Researcher: The target is dihydroorotate dehydrogenase from Geodermatophilaceae.

Its sequence, possibly a single domain, is: MSAPGEYEYAPLRIPAGTSRSAAAQLMSMQSDTGGWELARLQLHADGTRKVIMRRRMRLSYLPRPMV

The starting minibinder is: SKNEAAEDLLEALMKFALLMRYLMSPEARVKLLEIVFDMLDALLKGRLVEEPARKAVEIVQRAMREFPNMSEEARRTGEEAIRLYEEYIRLARQ

Here is the predicted structure of the unmutated complex.
Amino acid sequence: MSAPGEYEYAPLRIPAGTSRSAAAQLMSMQSDTGGWELARLQLHADGTRKVIMRRRMRLSYLPRPMV
Amino acid sequence: SKNEAAEDLLEALMKFALLMRYLMSPEARVKLLEIVFDMLDALLKGRLVEEPARKAVEIVQRAMREFPNMSEEARRTGEEAIRLYEEYIRLARQ
């Protein structure tokens, strides 16, 4: 019920041309190893996909996403 | 616009997959995310995403039926994905 309202945020860029399988596995791994969730997905015209990840502050001892 | 609905749908689907990490199997989460990245690629190329969106929402609906004990945030996100899919379909068929 009661949960901290604070999140830490970290960027993850997925370059254009990254295979869909590789991108999916990368994102799943961030969740599995660091407890990261999606905060925002930004699409750029050049095909670059910028992903902003977030996790609750009490999880900050876990690994950060690869940048 | 239908493109805006599709973008919002992609975000909701991706959020849902990650929020369900403790309930959905890794294989199911990766499958959903692969469909999301297929949709992203198609959208960036100006293509319709009706069929992959249907498949992704079917996975979400199945997961919500299978895991009714999901978090409140996951439930709201899955419900939003379903709503956005319906909006996308409505706009795409105009």
């Amino acid at each position: 019920m009661s949960a901290p309202g604070e999140y830490e945020y970290a960027p993850l860029r997925i370059p254009a041309g990254t295979s869909r399988s590789a991108a999916a596995q990368l994102m799943s791994m961030q969740s599995d190893t660091g407890g990261w969730e999606l905060a925002r997905l930004q699409l750029h015209a050049d095909g670059t996909r910028k992903v902003i990840m977030r996790r609750r502050m009490r999880l900050s001892y876990l690994p950060r996403p690869m940048v | 616009s239908k493109n805006e609905a599709a973008e919002d749908l992609l975000e909701a689907l991706m959020k849902f997959a990650l929020l369900m990490r403790y309930l959905m199997s890794p294989e199911a989460r990766v499958k959903l995310l692969e469909i999301v990245f297929d949709m992203l690629d198609a959208l960036l190329k100006g293509r319709l995403v009706e069929e992959p969106a249907r498949k992704a929402v079917e996975i979400v609906q199945r997961a919500m039926r299978e895991f009714p004990n999901m978090s409140e945030e996951a439930r709201r996100t899955g419900e939003e994905a379903i709503r956005l899919y319906e909006e996308y379909i409505r706009l795409a068929r105009q």

Modeller: Nothing here is measured; the structures and outcomes are all computed predictions.

Researcher: Would F37I, in the binder's second helix, tighten or loosen the grip on the target?

Modeller: Loosen it, by prediction. Binder F37 lies against target I14, R20, A23, A24 and M27. Isoleucine is smaller and branches near the backbone, so it probably cannot cover that patch as the ring does, though the variant has no reliable pose to check. The start remains the working design.

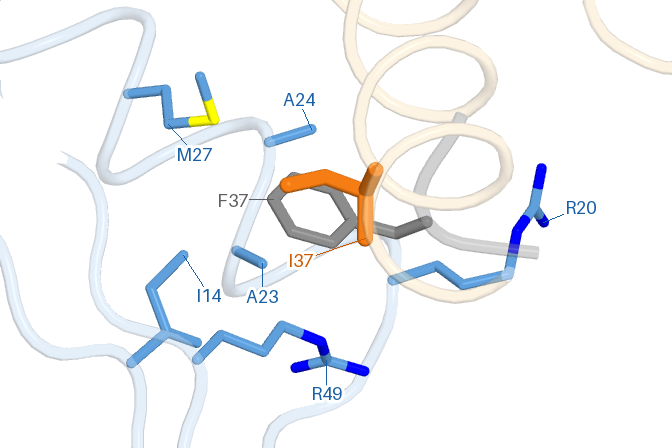
F37I near target I14, R20, A23, A24, M27 and R49, with the old side chain gray, the new one orange and target residues blue. Throughout, dashed lines are the polar contacts of just the one model drawn; some don't hold up in repeat predictions, and the text doesn't count them.

Researcher: Does the binder lose or gain affinity with A28S, also in helix 2?

Modeller: Neither, as modelled. Alanine and serine both lack lasting target contact here, so the added hydroxyl seems to have little to act on. The substitution is not kept.

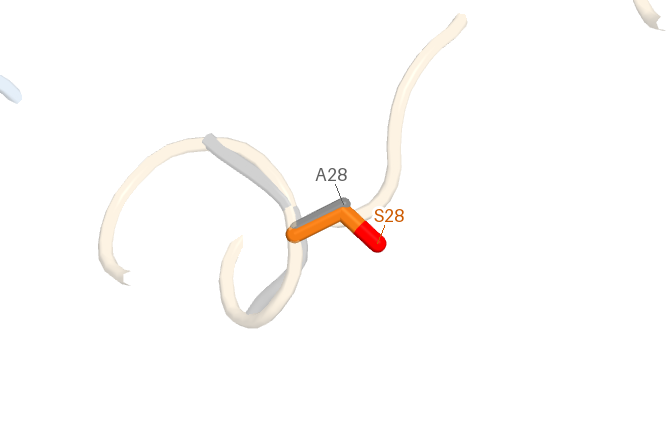
A28S, with no target residue close enough to be drawn.

Researcher: How would you characterise the impact of R29V/L33F, both in helix 2, on the bound state?

Modeller: It is predicted to be destabilised, and the pair is dropped. Binder R29 hydrogen-bonds to target S28 and forms a salt bridge with D32, while binder L33 rests on target A24, M27 and S28. Valine cannot make those polar links, and phenylalanine may be too bulky, but the variant's placement is uncertain and either could be responsible.

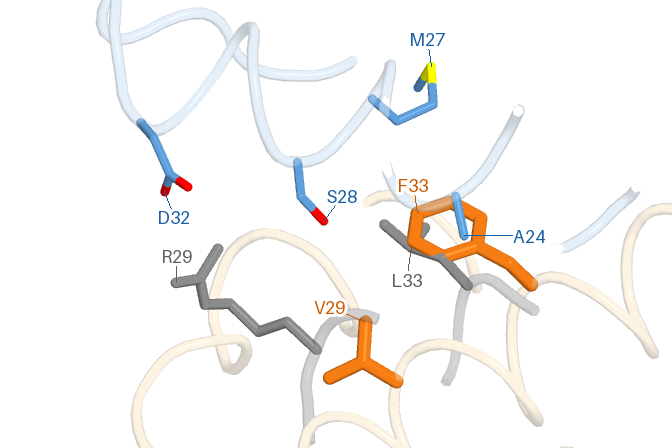
R29V/L33F with target A24, M27, S28 and D32.

Researcher: Is it true that N3E, at the start of helix 1, binds more poorly than the working design, or not?

Modeller: No, predicted binding is comparable. Neither side chain holds a steady contact with the target. Binder E34 newly touches target R20, without evident benefit, so N3 stays.

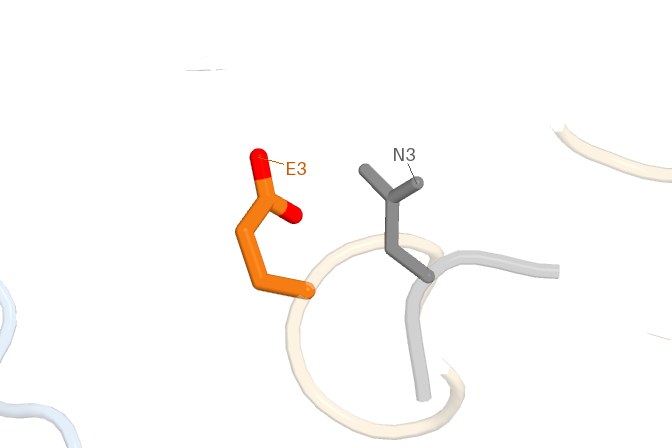
N3E, with no target residue near enough to show.

Researcher: Explain whether K15I/L33M, spanning helices 1 and 2, gains or loses affinity.

Modeller: It loses predicted affinity and is set aside. Binder K15 leans on target L38, and binder L33 on target A24, M27 and S28. A branched isoleucine or a more flexible methionine might fit these surfaces less well, but no dependable pose emerges and their effects cannot be separated.

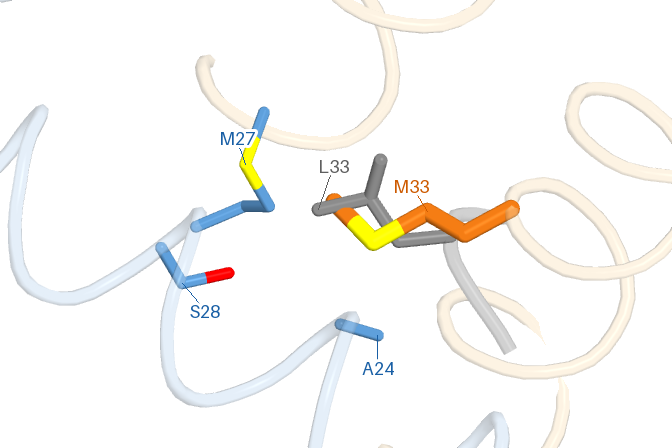
L33M with target A24, M27 and S28.

Researcher: Say we put R29H alone into the binder. Gain, loss or no real change?

Modeller: A predicted loss, so R29 stays. The variant cannot be placed with confidence. Histidine is shorter than arginine and mostly uncharged, which suggests that the links to target S28 and D32 need reach, positive charge or both.

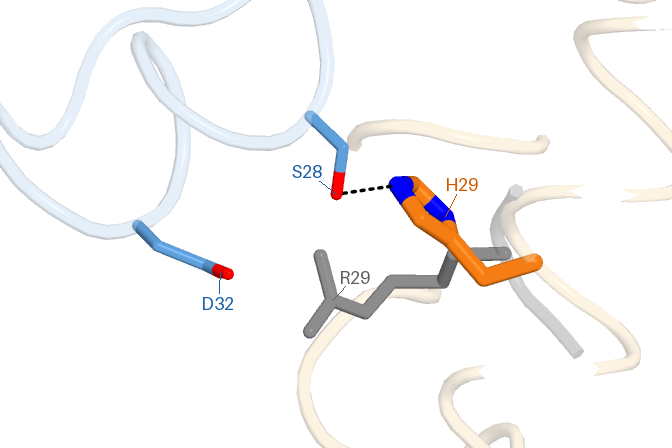
R29H with target S28 and D32.

Researcher: Would E7M/M39I, in helices 1 and 2 respectively, tighten or loosen the grip?

Modeller: Tighten it greatly, in the prediction, and this becomes the working design. Binder E7 touches target L43, whereas M7 settles on target L41; position 39 has no steady contact either way. Binder E11 gains packing on target L41, and binder L18 gains packing and a backbone hydrogen bond with target S31. Binder L18 and L40 lose target L38 and R49, respectively. Flexible, nonpolar methionine plausibly suits the target's leucine-bearing strand better than glutamate, but neither substitution is isolated here.

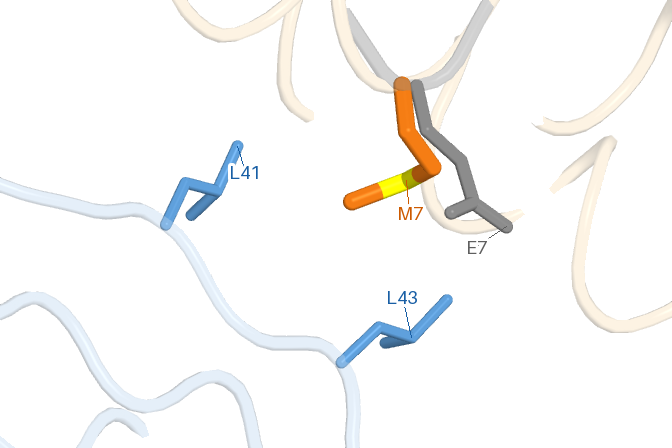
E7M with target L41 and L43.

Researcher: Tell me whether D38Q/L44A, both in helix 2, loses or gains affinity against that design.

Modeller: It gains computed affinity, and both are carried forward. Binder Q38 still lies against target R20 but gives up the salt bridge, which binder D41 now makes instead. The smaller A44 keeps target L43 and loses G47, while the binder's own L43 comes to touch target L43. The helix may seat more comfortably, though the credit belongs to the pair.

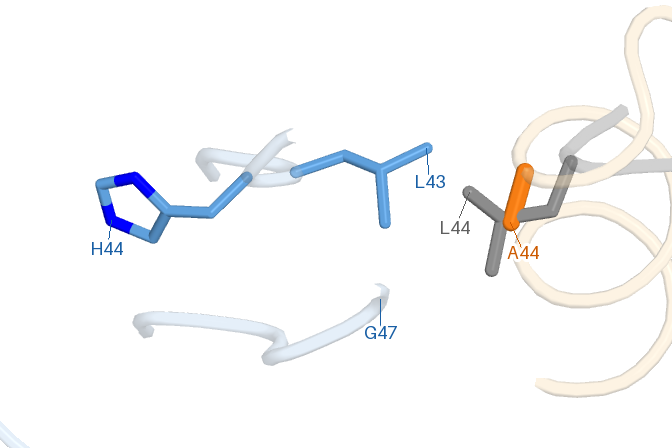
L44A with target L43, H44 and G47.

Researcher: What does P26R, early in helix 2, do to the bound state?

Modeller: It stabilises the modelled complex and joins the working design. Proline makes no lasting target contact, whereas arginine forms a salt bridge with target D32. Extra positive charge beside that acidic residue is the likely benefit.

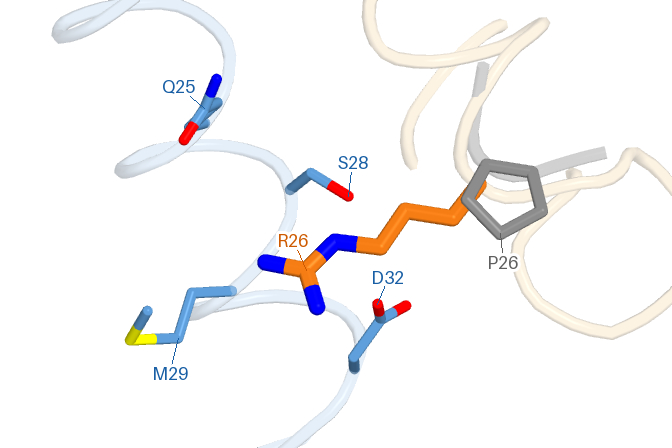
P26R with target Q25, S28, M29 and D32.

Researcher: A colleague asks whether or not M14W, in helix 1, binds more poorly than the working design.

Modeller: It does, far more poorly by prediction, so M14 stays. Methionine rests on target L38 and L41; tryptophan keeps L38 but trades L41 for M27 and V51. Binder E11 loses its salt bridge with target R40, and binder L18 loses target M27 and the hydrogen bond to S31. The large, rigid ring seems to unsettle its neighbours.

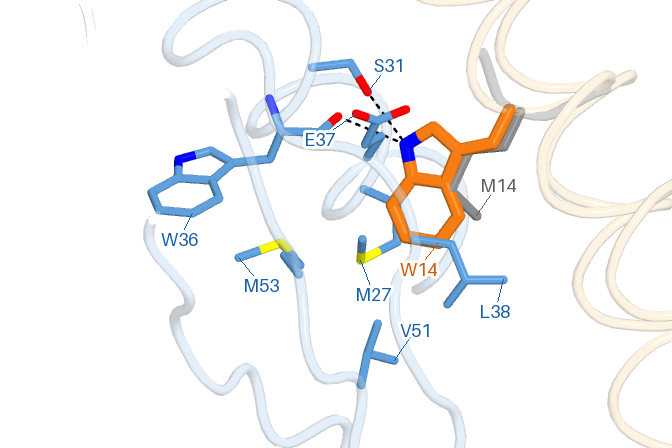
M14W, with the old binder laid onto the new pose, among target M27, S31, W36, E37, L38, V51 and M53.

Researcher: Explain whether L40D, in helix 2, gains or loses affinity.

Modeller: It loses a great deal of predicted affinity and is discarded. Binder L40 sits against target L43 and R49. Aspartate keeps the former and forms a salt bridge with the latter, but binder M7, L33 and E34 lose target Q42, S28 and A24, respectively. Stripping water from a charge in this spot probably costs more than the bridge repays.

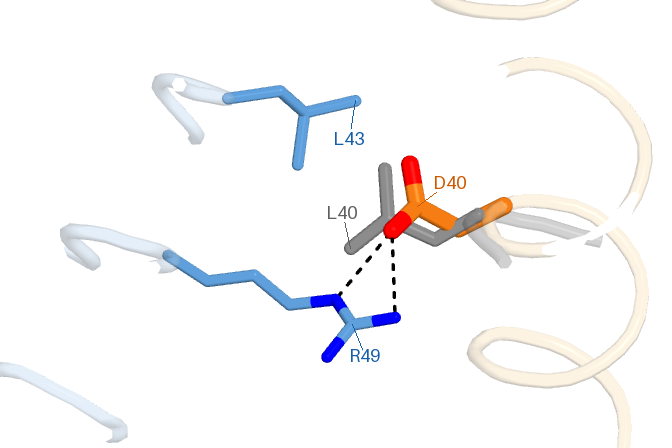
L40D with target L43 and R49.

Researcher: Say we engineer M7L into helix 1. Gain, loss or no real change?

Modeller: A large computed loss, so M7 is retained. In the current working design it spans target L41, Q42 and L43, while leucine reaches only L41. Binder L10 picks up target L41, and binder R21 loses target G35. Being nonpolar is apparently not enough here; methionine's length and flexibility seem to matter.

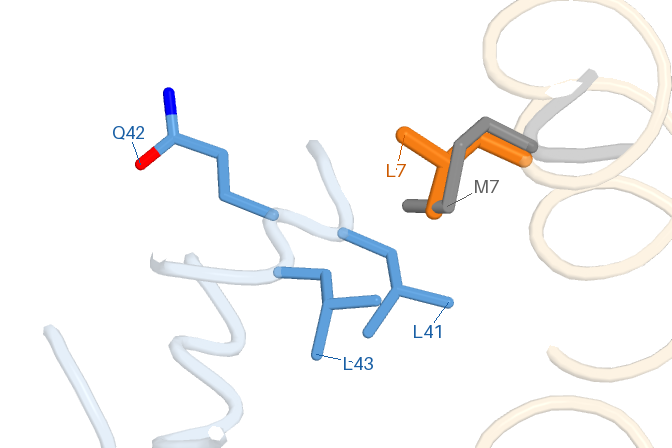
M7L with target L41, Q42 and L43.

Researcher: Would R21L/L33H, in the loop after helix 1 and in helix 2, tighten or loosen the grip?

Modeller: Loosen it sharply, as modelled, and neither is kept. Binder position 21 retains target S31 but loses G35, and position 33 shifts from target A24 and S28 to A24 and M27. Despite some new contacts elsewhere, binder L18 and R29 lose their hydrogen bonds to target S31 and S28. Polar histidine may suit this largely nonpolar patch poorly, but the loop substitution could matter as much.

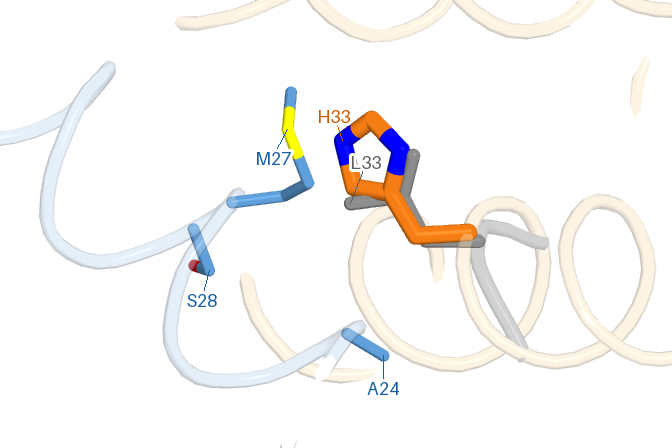
L33H with target A24, M27 and S28.

Researcher: Does L10A, in helix 1, lose or gain affinity relative to the working design?

Modeller: It gains predicted affinity and is adopted. Leucine and alanine both only graze target L41. Binder F37 adds target R49, while binder E11 loses its salt bridge with target R40, V30 its contact with target Q25, and E34 its hydrogen bond to target S21. These contacts do not explain the gain.

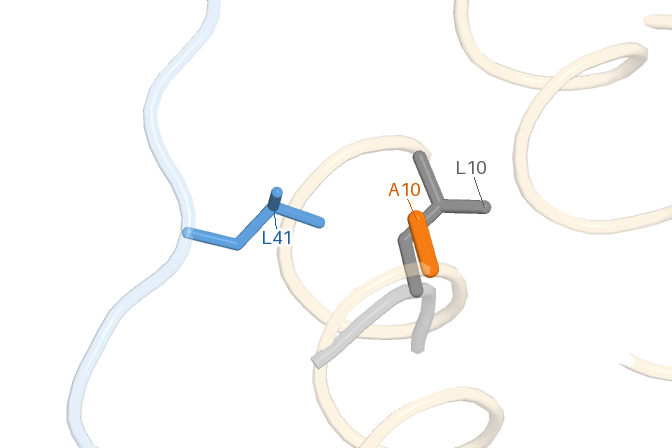
L10A with target L41.

Researcher: How would you characterise the effect of R29E/E34L, both in helix 2, on the bound state?

Modeller: It is destabilised in the prediction, so the pair is dropped. Binder E29 still hydrogen-bonds to target S28 but loses the salt bridge with D32. Binder L34 keeps target S21 and A24 and adds R20, while binder L18 loses its hydrogen bond to target S31. Negative charge near target D32 is a plausible cause, although E34L may contribute.

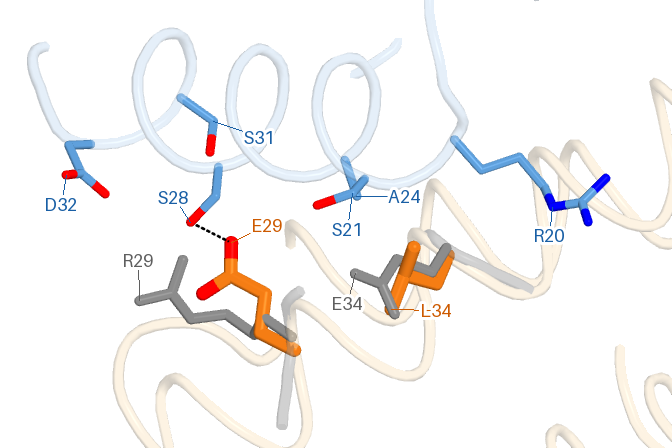
R29E/E34L with target R20, S21, A24, S28, S31 and D32.

Researcher: Is it true or not that L40Y, in helix 2, binds more poorly than the working design?

Modeller: True, by prediction, and L40 stays. Leucine now touches target L41. Tyrosine also reaches target Q42, L43 and R49, hydrogen-bonding to the backbone of Q42 and L43. The contacts lost with L10A return, but binder M7, K15 and E34 lose target L43, L38 and A24, respectively. The ring may win its contacts at the expense of the wider fit.

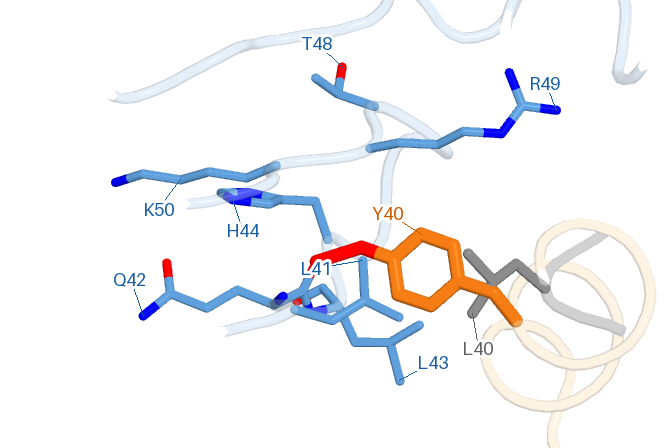
L40Y with target L41, Q42, L43, H44, T48, R49 and K50.

Researcher: Which design ranks best overall?

Modeller: The one carrying E7M/L10A/P26R/D38Q/M39I/L44A. It is predicted to bind far better than the start, with a confidently modelled interface.

Its sequence is: SKNEAAMDLAEALMKFALLMRYLMSREARVKLLEIVFQILDALAKGRLVEEPARKAVEIVQRAMREFPNMSEEARRTGEEAIRLYEEYIRLARQ

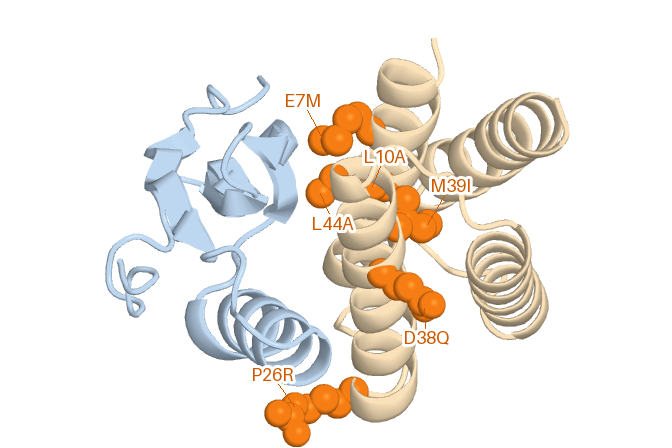
The whole final complex, with the target pale blue, the binder pale orange and side chains that differ from the start as orange spheres.

Researcher: What does this target want from a binder?

Modeller: The predictions favor a closely fitted nonpolar centre. Binder M7, M14, L18 and L40 cover the target strand around L38, L41 and L43, with binder E11 hydrogen-bonding to the backbone of target L41. Flexible methionine is preferred at 7 and 14, and leucine at 40. Against the target helix, they favor aromatic F37 and probably L33, though position 33 is only ever changed alongside another.

Around that centre they favor complementary charges: binder R26 and R29 beside target D32. The final model also pairs binder D41 with target R20 and R49, binder R21 with target E37, and binder E73 with target R54, although E73 lies near the like-charged target E37 and no trial isolates these pairings. Alanine is favored at binder position 10, for unclear reasons.

The things to avoid in the binder appear to be a shorter, branched side chain at 7 or 37, a bulky ring at 14 or 40, negative charge at 40, and loss of arginine at 29. A new salt bridge or hydrogen bond need not improve predicted binding when the surrounding fit suffers.